Sequence changes in a minibinder for an RNA 2',3'-cyclic phosphodiesterase

The target was an RNA 2',3'-cyclic phosphodiesterase from Bacillaceae, possibly one domain of it.

Target sequence: MNNKHHFIGVKVSDKVSQVLIGKQEELDVSHYFKKVVSKEDFHLTLLFLGGWEKTHTLWERLKMTLTQRTFSLTLNSIGYFGKEAEPRVIWGGVAQSDALFNLHKNIICLAQESGFPLEKRPFKPHITIAKSLKASSFNQSLYLEQEVSWDVDTLHLFEVNPGKRPMYTSVSKIELSR

Starting binder sequence: SFADFMERQLEQKNFGSSLERLYKNDEALDVLPFDTLARAAAHLGIEEAVAASDERSARRLRRRIRERIDDLI

Nothing was measured in a lab: every structure and every outcome was computed by a prediction model.

The first variant, p.Glu67Lys, was predicted to be harmless. Glu67, in the binder's fifth helix, had formed a salt bridge with the target's Lys34, whereas the lysine made no lasting contact. Since even a charge reversal was tolerated, that bridge probably contributed little. With nothing gained, the starting design remained the incumbent, the best so far.

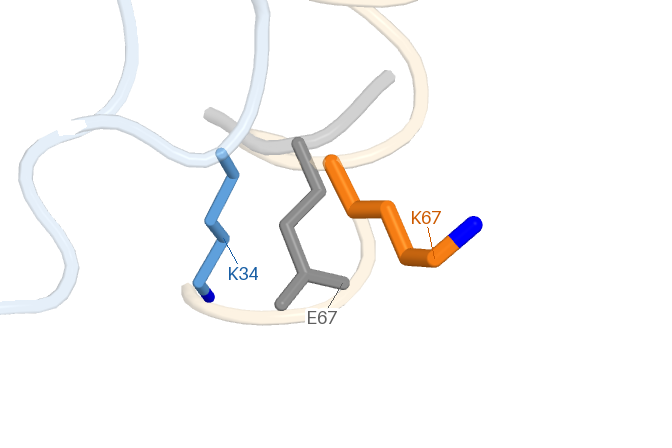
The p.Glu67Lys replacement beside the target's Lys34, with the old side chain in gray, the new one in orange and target residues in blue. In every panel, a dashed line is a polar contact in that particular model; the text counts only contacts that most of the models share.

With p.Arg21Gly + p.Leu72Met, predicted affinity decreased. Arg21, in the binder's second helix, had lain against the target's Glu119 and Arg121, forming a salt bridge with the former, while Leu72 in the fifth helix had rested on the target's His5. The variant could not be placed reliably and was dropped. Glycine removes the charge and tends to loosen helices, a plausible cause, though methionine may have contributed.

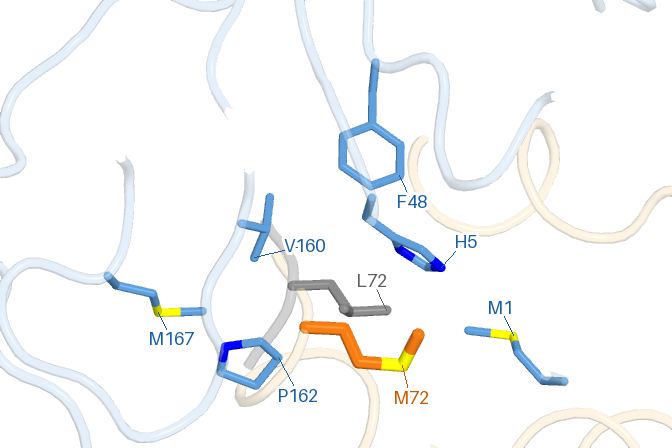
The p.Leu72Met replacement near the target's His5, Phe48, Val160, Pro162 and Met167.

The pair p.Ser17Val + p.Asp71Trp was predicted to destabilize the complex and was not kept. Ser17, in the second helix, had grazed the target's Phe48 and its loop from Phe116 to Glu119. Asp71, in the fifth, had paired with the target's Lys35. No dependable binding mode emerged, so crowding by the branched valine and loss of the salt bridge both remained possible explanations.

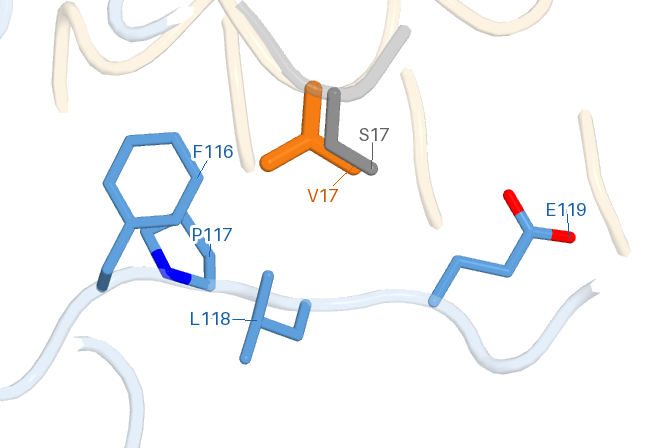
The p.Ser17Val replacement beside the target's Phe116, Pro117, Leu118 and Glu119.

The modelled interface was about as good as before with p.Glu67Met + p.Leu72Ile, both in the fifth helix. Methionine gave up the bridge to the target's Lys34, again suggesting it was dispensable. Isoleucine, hydrophobic like leucine, kept the contact with the target's His5 and also reached its Phe48. The incumbent stayed.

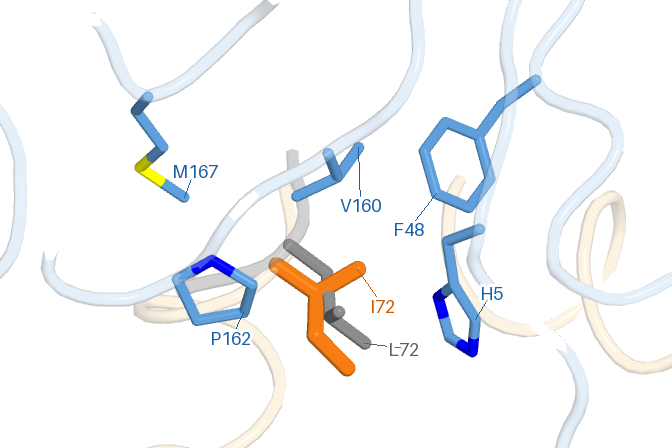
The p.Leu72Ile replacement among the target's His5, Phe48, Val160, Pro162 and Met167.

Next came p.Leu22Phe + p.Asp26Gln, which was expected to be a weaker binder. Leu22, in the second helix, had only brushed the target's Arg88. Asp26, in the following loop, had formed a salt bridge with that arginine and sat against the target's Gly82. The variant added bulk and removed a charge together, and its uncertain placement could not show which mattered. It was discarded.

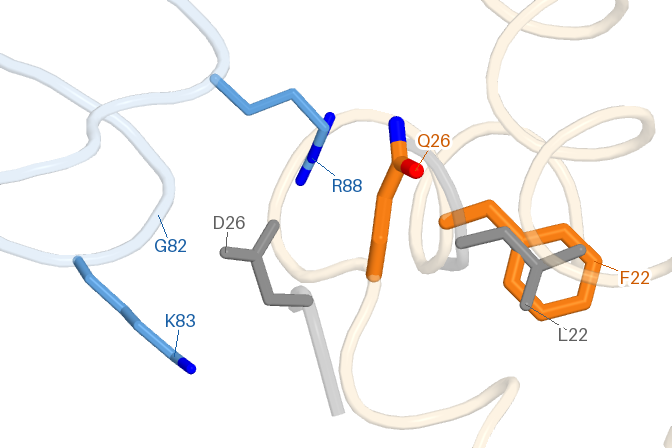
The p.Asp26Gln and p.Leu22Phe replacements near the target's Gly82, Lys83 and Arg88, with the variant laid onto the earlier design's pose.

On its own, p.Phe5Tyr was predicted to be harmful and was rejected. Phe5, in the binder's first helix, had lain across the target's Pro117, Leu118 and Glu119. Tyrosine adds only a hydroxyl, yet the model no longer settled on a convincing complex. Perhaps the longer, rigid side chain fitted poorly there.

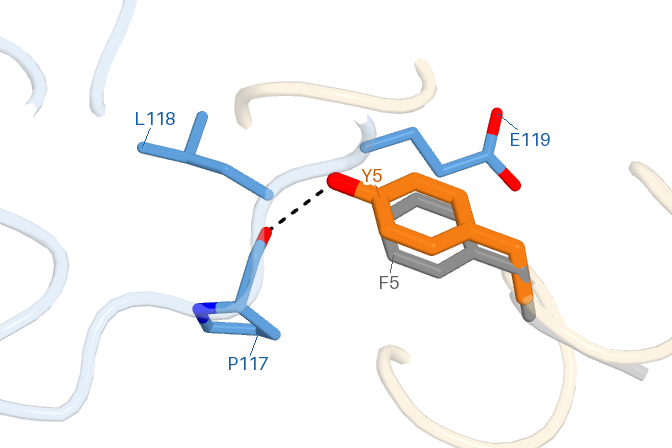
The p.Phe5Tyr replacement beside the target's Pro117, Leu118 and Glu119.

For p.Lys24Glu + p.His43Ala, predicted affinity increased greatly. Position 24, in the second helix, still lay against the target's Phe81, but the glutamate added a salt bridge to the target's Arg121. The binder's Glu20 also paired with Arg121 and hydrogen-bonded to the backbone of the target's Phe48. Its Arg21 no longer crowded Arg121 with a like charge, and its Arg66 came to rest on the target's Arg88.

Position 43, in the binder's fourth helix, had no lasting target contact before or after. Better charge matching around Arg121 was therefore an attractive explanation, although neither replacement was tested alone. Both entered the new incumbent.

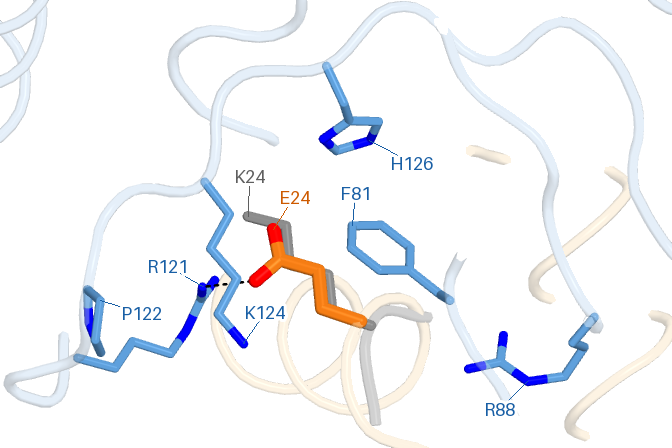
The p.Lys24Glu replacement near the target's Phe81, Arg88, Arg121 and His126.

The modelled interface deteriorated sharply with p.Gln9Tyr + p.Arg66Tyr. Gln9, in the first helix, had touched the target's Pro117, a contact tyrosine did not keep. The binder's Phe5 also left the target's Pro117 and Leu118, and its Asn14 left the target's Trp52. In the fifth helix, Tyr66 stayed on the target's Arg88 without arginine's repulsion. New hydrogen bonds from that helix to the target's Ser132 and His5 apparently could not offset the losses, and the pair was set aside.

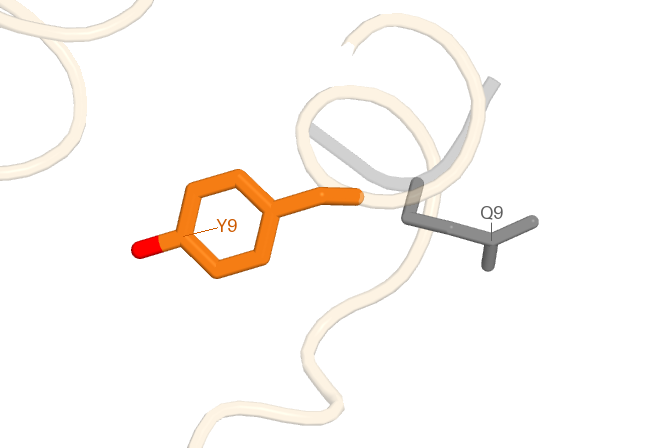
The p.Gln9Tyr replacement, with the old binder laid onto the new pose and no target residue close enough to draw.

The replacement p.Asn14Ala was predicted to stabilize the complex and was carried forward. This residue, in the loop between the binder's first two helices, touched the target's Trp52, Phe116 and Pro117 both before and after. The contacts alone thus did not explain the gain, but a small methyl group may suit this hydrophobic patch better than an amide that must shed water.

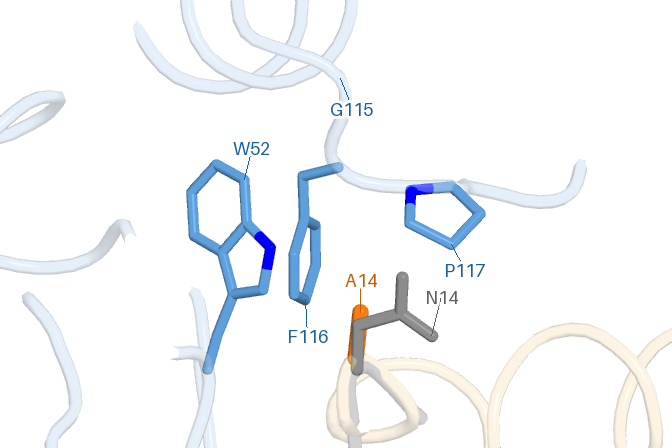
The p.Asn14Ala replacement against the target's Trp52, Gly115, Phe116 and Pro117.

The combination p.Phe5Arg + p.Ile73Gln was expected to be a much weaker binder. In the first helix, arginine gained a salt bridge with the target's Glu119 but lost phenylalanine's contacts with Pro117 and Leu118. At the binder's C-terminus, glutamine kept isoleucine's contact with the target's Phe48 and the backbone hydrogen bond to its Tyr168. Both replacements put polar groups where hydrophobic ones had been, so this variant could not apportion the loss. The incumbent was unchanged.

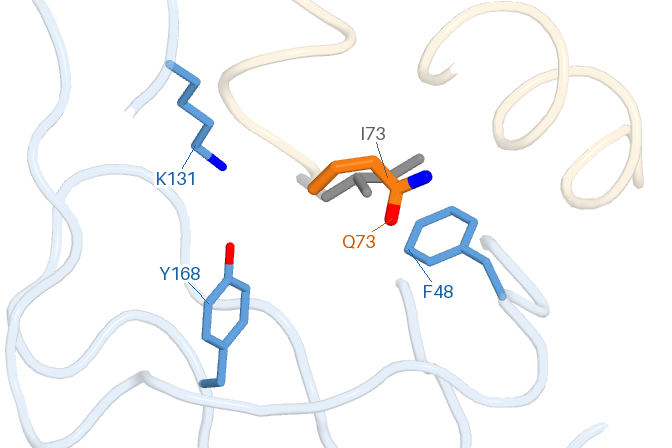
The p.Ile73Gln replacement near the target's Phe48, Lys131 and Tyr168.

Predicted affinity decreased with p.Leu22Phe alone, which was not retained. Like leucine, the ring merely skimmed the target's Arg88, but the binder's Gln9 lost its hydrogen bond to the backbone of the target's Pro117. The effect may have been indirect, with extra bulk shifting the binder's own helices.

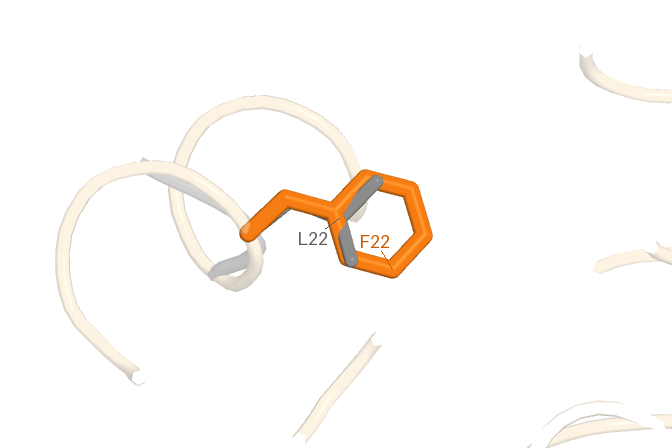
The p.Leu22Phe replacement, with no target residue close enough to draw.

Tested singly, p.Ile73Gln was predicted to be harmful. The terminal residue still touched the target's Phe48 and bonded through its backbone to the target's Tyr168. It even added a backbone hydrogen bond to the target's Lys131, while the binder's Asp70 gained a hydrogen bond to the target's Ser132. These additions were not enough, probably because a hydrocarbon side chain suited Phe48 better than an amide. Isoleucine stayed.

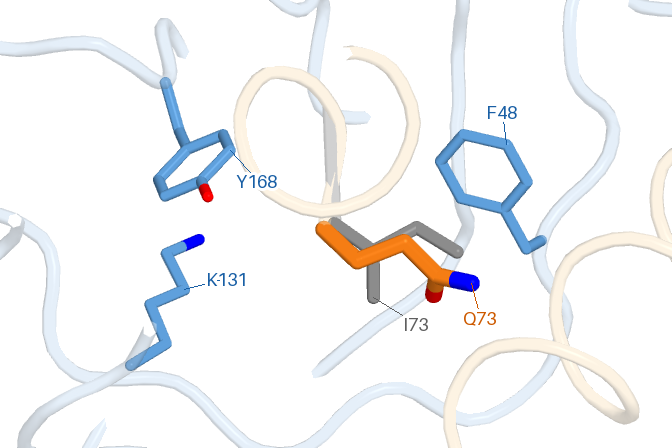
The p.Ile73Gln replacement beside the target's Phe48, Lys131 and Tyr168.

With p.Phe5Arg + p.Glu20Gln, the modelled interface improved. Arg5 again traded hydrophobic contacts for a salt bridge with the target's Glu119. The binder's Phe2 now touched Glu119 too, its Gln9 switched its hydrogen bond from the target's Pro117 backbone to Glu119, and its Ser17 settled against the target's Leu118. In the second helix, Gln20 lay against the target's Arg121, giving up glutamate's salt bridge there and its contact with the target's Phe48.

The cluster around Glu119 may have outweighed those losses. Because Arg5 had also appeared in a much poorer variant and Gln20 was never isolated, the credit belonged to the pair, which joined the incumbent.

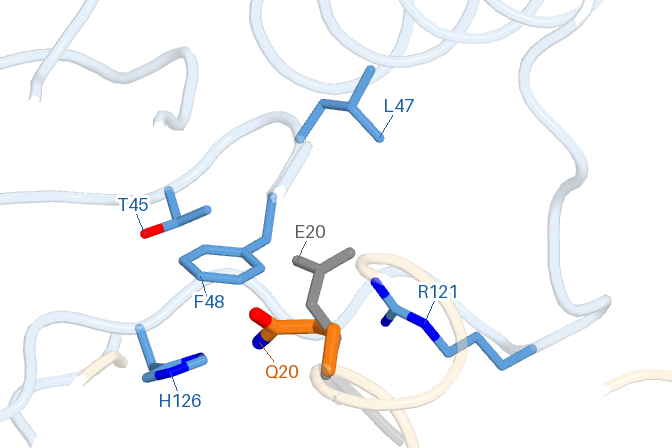
The p.Glu20Gln replacement near the target's Thr45, Phe48, Arg121 and His126.

Predicted affinity was essentially unchanged by p.Arg66Leu + p.Arg68His, both in the fifth helix. Leu66 stayed against the target's Arg88 without the like charge, and the binder's Asp70 formed a salt bridge with that arginine. His68 lost a glancing contact with the target's Pro162, and the binder's Asp26 left the target's Gly82. Relieving the repulsion brought no net benefit, so both binder arginines remained.

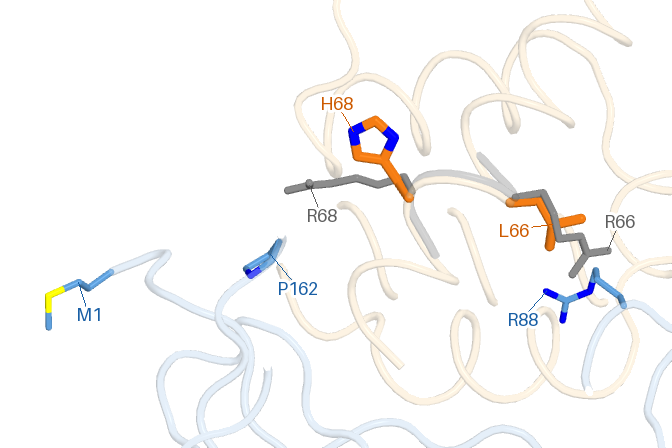
The p.Arg66Leu and p.Arg68His replacements near the target's Met1, Arg88 and Pro162.

The replacement p.Leu22Tyr was predicted to destabilize the complex severely and was rejected. Tyrosine hardly reached the target's Arg88, but the neighboring binder residue Arg21 no longer lay against the target's Glu119. New contacts from the binder's Ser18 to Glu119 and its Tyr23 to the target's Lys131 did not compensate. As with phenylalanine, a ring here may have disturbed how the second helix sat.

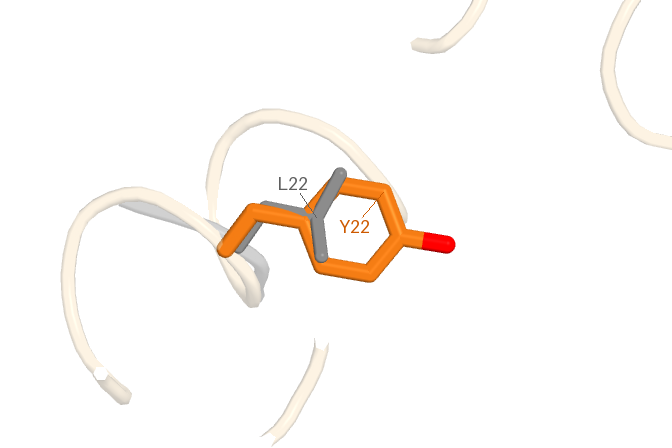
The p.Leu22Tyr replacement, with no target residue near enough to be shown.

The variant p.Asp26Ala was predicted to be harmless. Alanine in this binder loop touched the target's Arg88 but lost the salt bridge and the contact with the target's Gly82. The binder's Arg66 also moved off Arg88, so lost attraction and relieved repulsion may have cancelled. The incumbent was kept.

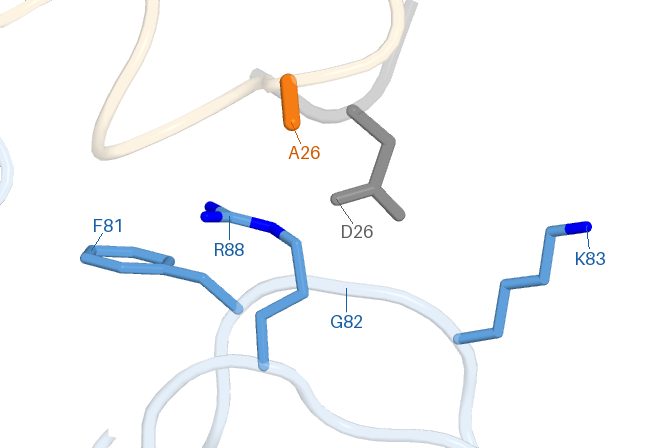
The p.Asp26Ala replacement near the target's Phe81, Gly82, Lys83 and Arg88.

The best design overall carried p.Phe5Arg + p.Asn14Ala + p.Glu20Gln + p.Lys24Glu + p.His43Ala. It had a confidently modelled interface and was expected to be a much stronger binder than the starting design.

Final binder sequence: SFADRMERQLEQKAFGSSLQRLYENDEALDVLPFDTLARAAAALGIEEAVAASDERSARRLRRRIRERIDDLI

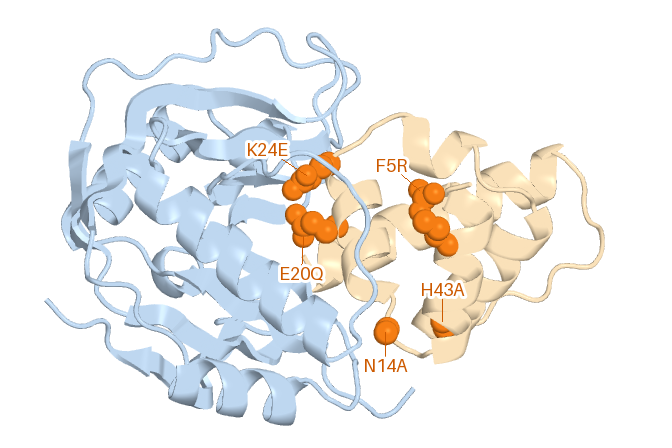
The final complex, with the target in pale blue, the binder in pale orange and side chains that differ from the start as orange spheres.

For this target, the predictions favor matching the opposite charges of its Glu119 and Arg121. The best binder met Glu119 with Arg5, Arg21 and hydrogen bonds from Gln9 and Ser17, and met Arg121 with Glu24 and a neutral Gln20, although the replacements behind this arrangement came in pairs. They also favor a small nonpolar residue at binder position 14, against the target's Trp52, Phe116 and Pro117, and hydrophobic residues at binder positions 72 and 73, against its His5 and Phe48.

The binder's Tyr23, which lay on the target's Phe81 and Val89 and hydrogen-bonded to its Thr128, was never varied. Its Asp71 kept a salt bridge to the target's Lys35 but was never tested alone, while the bridges from binder positions 26 and 67 appeared optional. Within the binder, the predictions argue against aromatic rings at position 22, tyrosine at position 5 and glutamine at position 73, and more tentatively against glycine at position 21 and tyrosine at position 9.